Designing a Nanobody Against V-type ATP Synthase Subunit F

A flat, mixed protein surface gives a binder several problems to solve at once. This site on subunit F of the V-type ATP synthase from Eubacteriales is a good example. One side is a β-strand whose backbone is open to pairing and whose side chains alternate between greasy and positively charged. The other is a helix carrying acids, a glutamine and a few hydrophobic residues. Loops with both polar and nonpolar groups fill in the rest. A binder has to match charge with opposite charge, cover the greasy patches and keep its own backbone lined up with the strand.

The binder here is a nanobody, a single antibody domain that makes contact mainly through its CDR loops. Swaps were tried one after another, each on the best design so far, called the reference. Every structure and every change in binding described here was computed, not measured in a lab.

The target sequence: MRYKIAAMGRPDEVFPFLQIGIDTFAPEGGNALSRQVAGLVKEGYALFFVSQDCLAKNPALLSSYDHHPSVTIVPIPGLVSEQSLGLERIQSMVEKALGQNIL

The starting nanobody: QVQLQESGGGLVQAGGSLRLSCAASGSISSLIGMGWYRQAPGKLRELVAAIFNSGSITYADSVKGRFTISRDNAKNTVYLQMNSLKAEDTAVYYCNAYDRLGSDLDVYWGQGTQVTVSS

Co-folded model of the target and the binder:
């Protein structure tokens, strides 16, 4: 079974994910965000790392997928600078998500 | 394509021990983790243990303290040491592996090995 991984947020928030080859997306505003995520799910994305700022502005996104059988939304920890996440930390975030959300 | 080969299952008395092995081979990109699941008749497949490249290890609550997962990276092999076995541990045990290339995460499954614990 193949999963696709996405990271969503401002360029500075998602750039570390891009550096390890994970697809990154700028979140659309307002009601369009839910449609954007649903479209990506149809394209095969199943694991979404989303910035805390984006989730705070769009709280329904987490609740929409709380009980979804195959889609997981994971908050990116508070990023206070462009240098906050290294390669090892991003890899650990992916691994932790898999260990906590297997199936 | 990645192939997974399990071994080490069998029949054992309650309180006994078994050691499962699973070797990954084939076209591997980057194995970021391997693990064990089990399925008893009439039940859903459940996680038993997983081990990842970071050294992160996860166990199901029902096996903590009795089972130990370990990995030999040079052989792309994962082991499950099962001690103090109980009748409720009877199941088919499946190995799985997580192979990542960029945004793509492929999850592979072995064919399973039967573990039967008699009382």
């Amino acid at each position: 079974m193949r999963y696709k991984i996405a990271a969503m947020g401002r360029p500075d928030e998602v750039f570390p994910f891009l550096q390890i080859g994970i697809d990154t997306f700028a979140p659309e505003g307002g009601n369009a965000l839910s449609r954007q995520v649903a479209g990506l799910v149809k394209e095969g994305y199943a694991l979404f790392f989303v910035s805390q700022d984006c989730l705070a502005k769009n709280p329904a996104l987490l609740s929409s997928y709380d009980h979804h059988p195959s889609v997981t939304i994971v908050p990116i920890p508070g990023l206070v600078s462009e240098q906050s996440l290294g390669l090892e930390r991003i890899q650990s975030m992916v691994e932790k998500a898999l260990g906590q959300n297997i199936l | 394509q990645v192939q997974l080969q399990e071994s080490g299952g069998g029949l054992v008395q309650a309180g006994g021990s078994l050691r499962l092995s699973c070797a990954a081979s084939g076209s591997i990109s980057s194995l970021i983790g391997m693990g064990w699941y089990r399925q008893a008749p009439g039940k859903l497949r459940e996680l038993v243990a997983a081990i990842f490249n970071s050294g992160s290890i996860t166990y199901a609550d029902s096996v903590k303290g009795r089972f130990t997962i370990s990995r030999d990276n040079a052989k792309n092999t994962v082991y499950l040491q099962m001690n103090s076995l109980k009748a409720e541990d009877t199941a088919v045990y499946y190995c799985n592996a997580y192979d990542r290339l960029g945004s793509d995460l492929d999850v592979y499954w072995g064919q399973g090995t039967q573990v039967t614990v008699s009382s």

Residues are numbered sequentially along each chain. In the starting model, the nanobody's CDR3 runs beside the target's first strand, with S103, L105 and V107 pairing backbone to backbone with I5, Y3 and M1. Its CDR2 faces the target helix around E95.

1. The first mutant combined F52R in CDR2 with D104F in CDR3. F52 had packed against the target's E95, L98 and G99, while D104 had formed a salt bridge with R2. The predicted effect was positive, and both swaps were carried forward. In the new model R52 forms a salt bridge with E95 and lies against Q91, and F104 packs on R2 and K4. The binder also shifted, bringing its Y37 onto L98 and G99. Pairing arginine with an acid is a likely part of the gain, but the two swaps were not separated.

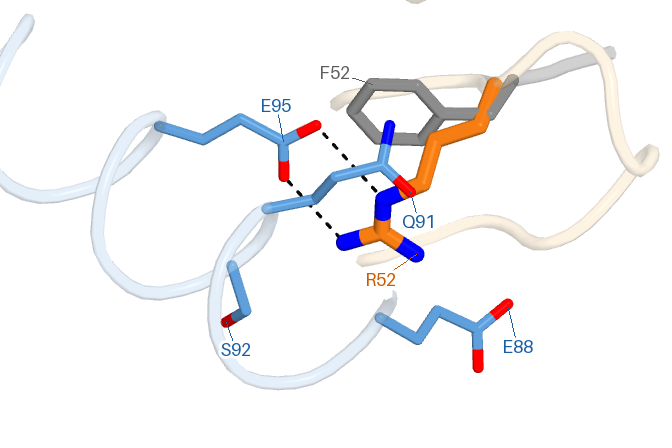
Close-up of F52R, with the old side chain in gray, the new one in orange and the target's E88, Q91, S92 and E95 in blue. Here and below, any dashes link polar atoms that lie close in one sampled model; a bond that most other predictions lack is treated as absent in the text.

2. The next mutant carried S103D and L105W, both in CDR3. S103 paired with the backbone of I5 and G21, and its side chain hydrogen-bonded to D23. L105 paired with Y3 and packed on Y3, I5 and V94. This mutant was predicted to bind far worse, and the reference stayed as it was. The model gave no reliable placement for either new residue, so there are no contacts to interpret. One plausible problem is that D103 would bring a negative charge close to the target's own D23.

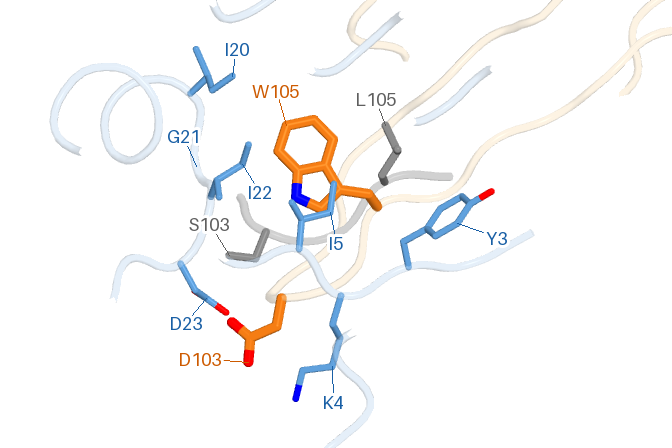
Close-up of S103D and L105W, with the target's Y3, K4, I5, I20, G21, I22 and D23.

3. S54N in CDR2 was then paired with L105V in CDR3. S54 sat at the edge of the interface, just within reach of E88, and L105 held its place against Y3, I5 and V94. Predicted binding was greatly reduced, so neither swap was kept. N54 found a hydrogen bond to S92, and V105 still paired with the backbone of Y3. The whole binder moved, however, and Y37 lost its contacts with E95, L98 and G99. That loss may explain the drop, though the model can't say which swap caused it.

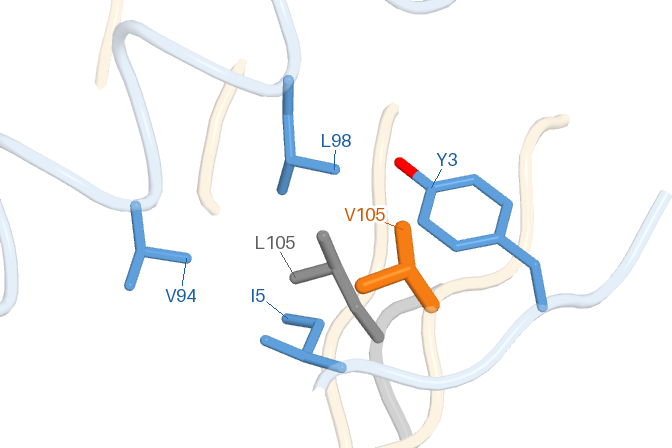
Close-up of L105V, with the target's Y3, I5, V94 and L98.

4. This mutant joined A50P in CDR2 to L101I in CDR3. A50 packed on E95, while L101 had no lasting contact with the target. The pair was predicted to stabilize the complex, and both swaps joined the reference. P50 rests on E95 just as the alanine did, and I101 still touches nothing consistently, so the listed contacts don't account for the gain. Proline's stiffer backbone may help hold the loop in shape.

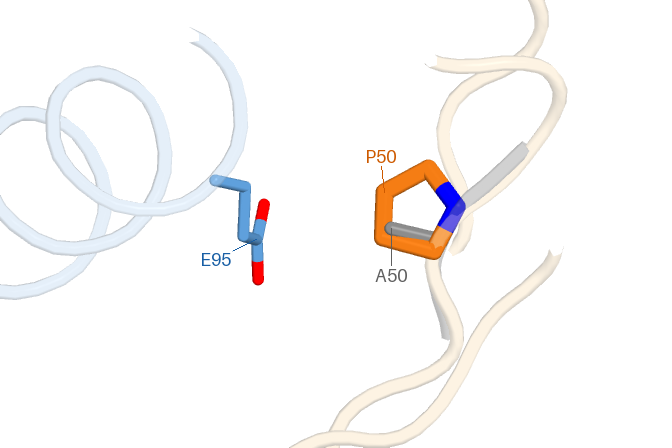
Close-up of A50P, with the target's E95.

5. Y98W changed one aromatic residue for another in CDR3. Y98 packed on E95 and hydrogen-bonded to it. This mutant was predicted to bind worse, and Y98 stayed. W98 spread over Q91, V94 and L98 but lost the hydrogen bond to E95. R45 and R52 picked up new polar contacts, which evidently did not make up the difference. The likely cost is the loss of tyrosine's hydroxyl group beside an acid.

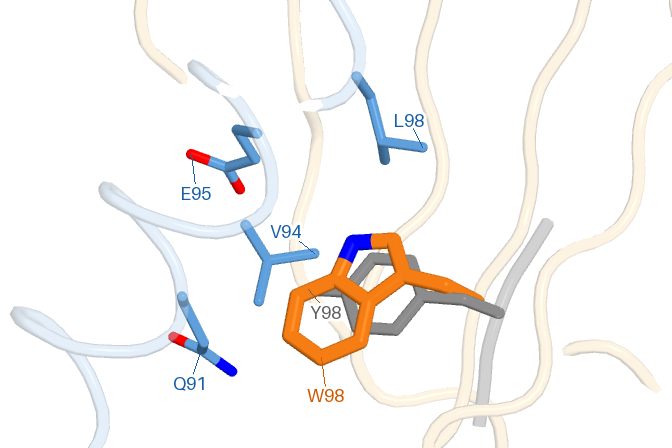
Close-up of Y98W, with the target's Q91, V94, E95 and L98.

6. I32L was a subtle swap in CDR1, between two hydrophobic residues of the same size. I32 made only slight contact with Q91. Predicted binding was essentially unchanged, and the reference kept its isoleucine. L32 met Q91 just as lightly, while R45 and Y98 each gained a hydrogen bond nearby. With so little contact at this position, a small change of shape probably matters little.

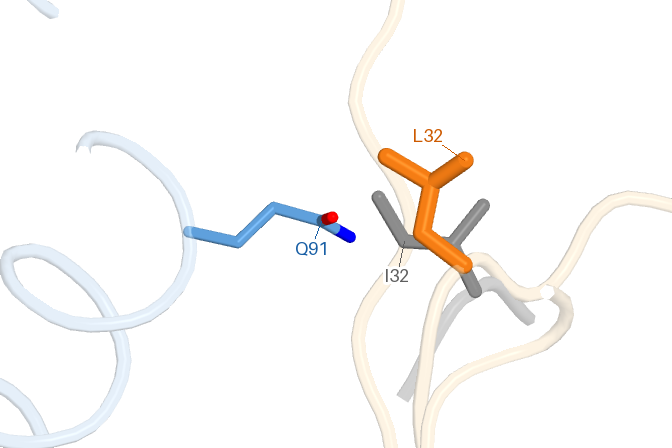
Close-up of I32L, with the target's Q91.

7. Y98W returned, this time alongside R100L in CDR3. Y98 had the same bond to E95 as before, and R100 hydrogen-bonded to the backbone of I20 while packing on I20 and I22. The predicted effect was about neutral, and neither swap was adopted. W98 packed on Q91 and V94, and L100 kept its contact with I22 but not with I20. L44 and R45 gained contacts near N101. The mutant on its own doesn't show how much each swap contributed.

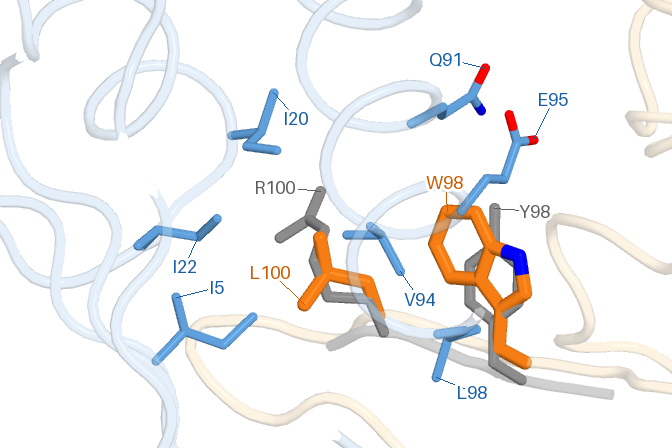
Close-up of Y98W and R100L, with the target's I5, I20, I22, Q91, V94, E95 and L98.

8. N96F and R100N came next, both in CDR3. N96 only grazed L98, and R100 held its hydrogen bond and its packing at I20 and I22. This mutant was predicted to destabilize the complex, so the reference stood. F96 did pack on E95 and L98, but N100 lost all lasting contact, and the side chain of S103 gave up its hydrogen bonds to the backbone of I5 and D23. Asparagine is short and polar, probably a poor match for two isoleucines, though N96F may also have played a part.

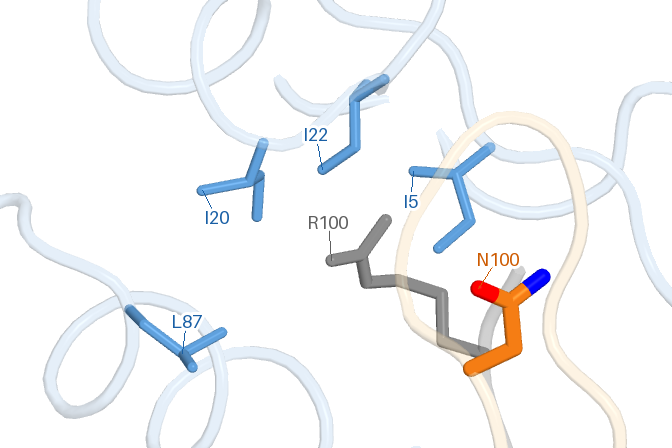
Close-up of R100N, with the target's I5, I20, I22 and L87.

9. G102Y and L105V were tried together in CDR3. G102 lay close to I20, G21 and I22 with little real contact, and L105 paired with Y3 and packed on I5 and V94. Predicted binding fell sharply, and both swaps were dropped. Y102 gained almost nothing for its size, and R100 lost its packing on I20 and I22. The bulky tyrosine may have crowded its neighbor, though the two swaps were tested only as a pair here.

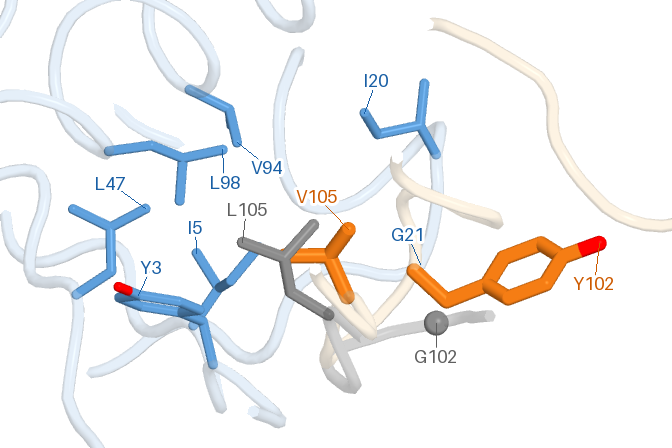
Close-up of G102Y and L105V, with the target's Y3, I5, I20, G21, L47, V94 and L98.

10. P50V went back to CDR2, where P50 packed on E95. The swap was predicted to weaken binding severely, and the proline stayed. V50 still packed on E95, but L47 lost its own contact there and R100 let go of I22. Because the direct contact survived, the likelier cause is a change in the loop's shape once the rigid proline was gone.

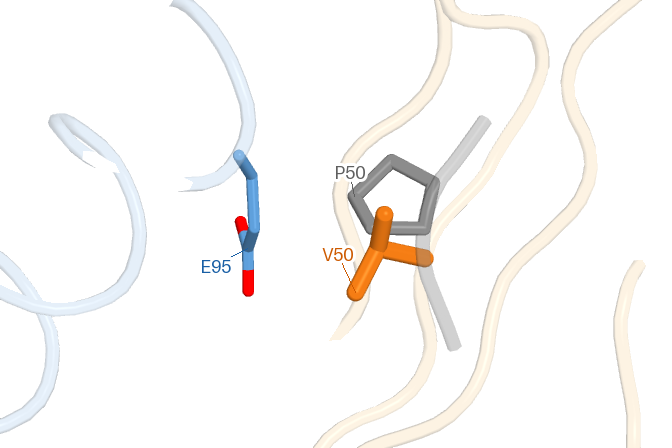
Close-up of P50V, with the target's E95.

11. F104K was paired with V107M near the end of CDR3. F104 packed on R2 and K4, while V107 paired with the backbone of M1 and packed on Y3 and L98. The predicted effect was strongly negative, and the reference was unchanged. Neither new residue could be placed with confidence. A lysine at 104 would put positive charge beside two positive target residues, a probable source of repulsion, but the effect of V107M remains unknown.

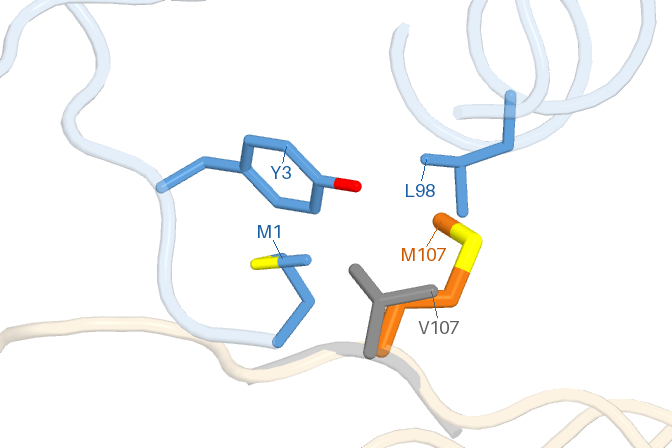
Close-up of V107M, laid onto the earlier design's pose, with the target's M1, Y3 and L98.

12. P50A tested the same CDR2 position with a smaller residue, again starting from a proline packed on E95. Predicted binding was reduced, and P50 was retained. A50 kept the contact with E95, but L47 lost its own, and S103 lost its backbone pairing with G21. New hydrogen bonds from I32 and R45 didn't compensate. As with valine, the loss of proline's stiffness is a reasonable explanation.

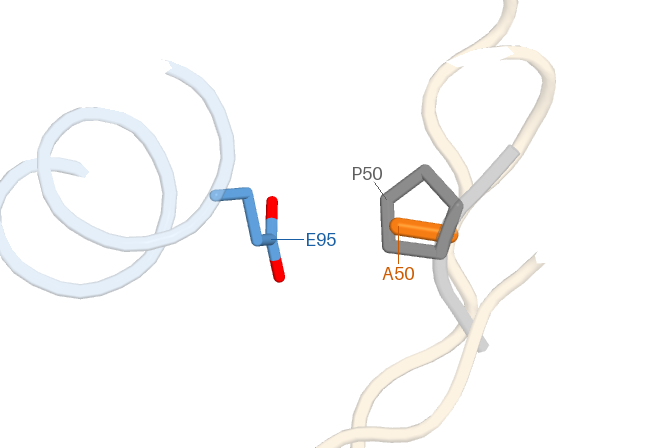
Close-up of P50A, with the target's E95.

13. N53S in CDR2 was combined with F104D in CDR3. N53 had no steady contact with the target, and F104 lay across R2 and K4. The pair was predicted to bind worse than the reference, which therefore kept both residues. D104 touched R2 but no longer K4. R100 left I20 and I22 and ended up near R2, another positive charge. That clash of like charges may have contributed, though the swaps can't be judged separately.

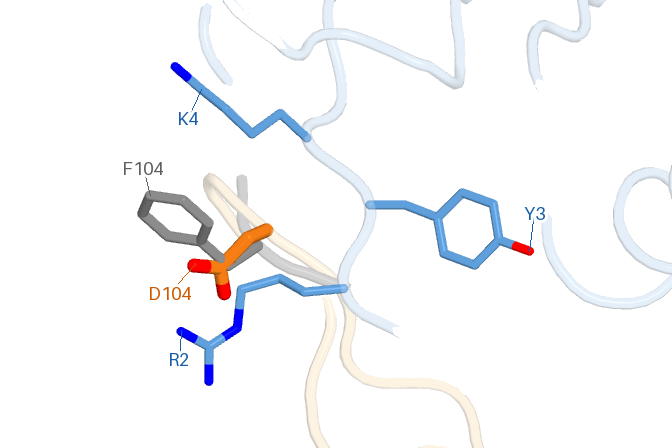
Close-up of F104D, with the target's R2, Y3 and K4.

14. R100L was now made alone. R100 hydrogen-bonded to the backbone of I20 and packed on I20 and I22. The mutant was predicted to bind better, and L100 was carried forward. It gave up the hydrogen bond but kept the packing on both isoleucines, while I32, L44 and R45 gained contacts elsewhere. S103 lost its backbone pairing with G21. An uncharged, greasy side chain probably suits this hydrophobic spot better than arginine does.

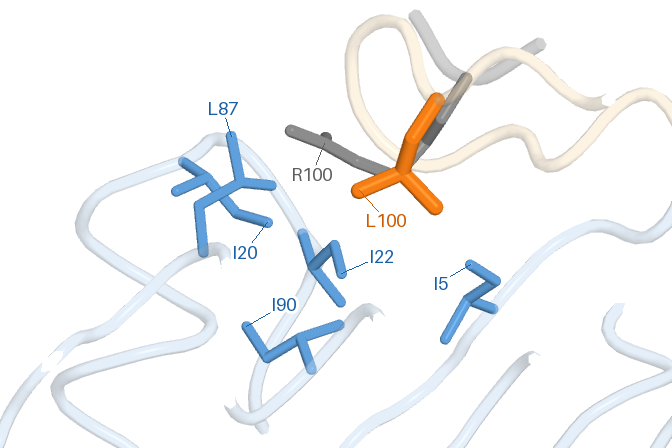
Close-up of R100L, with the target's I5, I20, I22, L87 and I90.

15. L105V was then tested by itself. L105 paired with Y3 and packed on Y3, I5 and V94. Predicted binding was about the same, and the leucine stayed. V105 preserved the pairing and the packing on Y3 and I5 but no longer reached V94. The shorter side chain seems to be tolerated, perhaps because most of the contact remains.

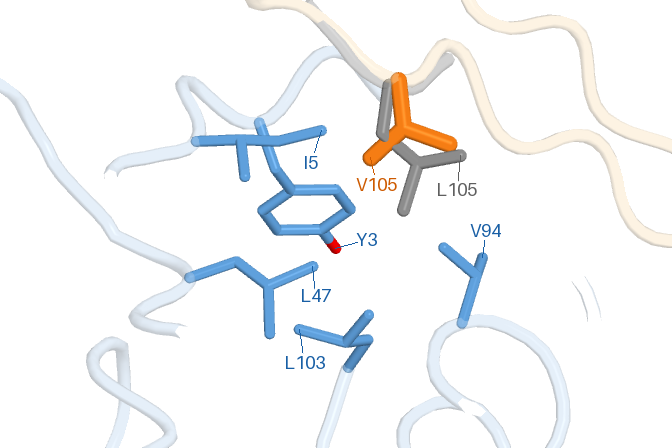
Close-up of L105V, with the target's Y3, I5, L47, V94 and L103.

16. G102A added a single methyl group in CDR3, where G102 sat lightly against I20, G21 and I22. The predicted effect was negligible, and the glycine was kept. A102 made the same faint contacts, which suggests that there is room for a very small side chain.

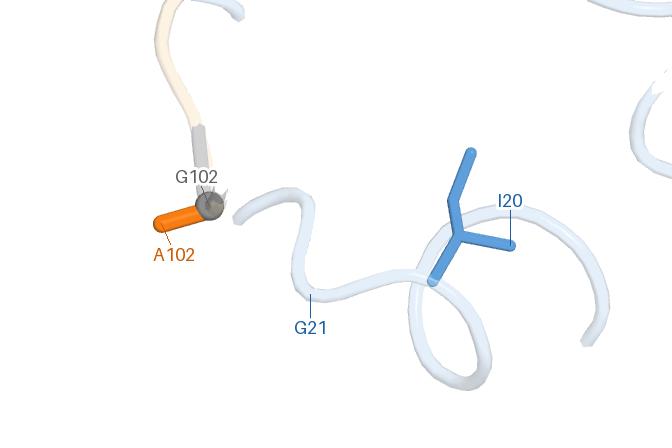
Close-up of G102A, with the target's I20 and G21.

The best design overall is therefore the reference as it stood after R100L. It carries A50P, F52R, R100L, L101I and D104F, and it is predicted to bind far better than the starting nanobody.

The final nanobody: QVQLQESGGGLVQAGGSLRLSCAASGSISSLIGMGWYRQAPGKLRELVAPIRNSGSITYADSVKGRFTISRDNAKNTVYLQMNSLKAEDTAVYYCNAYDLIGSFLDVYWGQGTQVTVSS

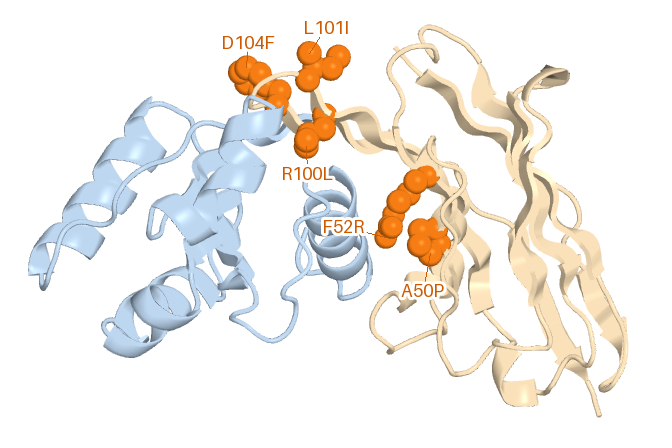
The whole final complex, with the target in pale blue, the binder in pale orange and the side chains that differ from the start as orange spheres.

What does this target want from a binder? The predictions favor a CDR3 that pairs with the first strand through S103, L105 and V107. At 105, leucine and valine scored alike when tested alone, so a medium-sized hydrophobic residue seems to be enough. At 100, next to I20 and I22, they favor leucine over arginine. Asparagine also looked poor there, though it was tested only alongside another swap.

Facing the helix, the favored pattern is polar and positive. R52 forms salt bridges with E88 and E95 in the final model, and Y98 hydrogen-bonds to Q91 and E95. Tryptophan lost ground at 98. P50 did better than alanine or valine, most likely by shaping the loop. Near R2 and K4, the modelled interface uses F104 for packing and D106 for a salt bridge with R2. Phenylalanine is the favored choice at 104, but every swap there came with another, so that lesson is less certain.

The predictions advise against placing positive charge beside R2 and K4, or negative charge beside D23, although both warnings come from paired swaps. They also suggest keeping position 102 small, since alanine was tolerated while tyrosine, tested with L105V, was not.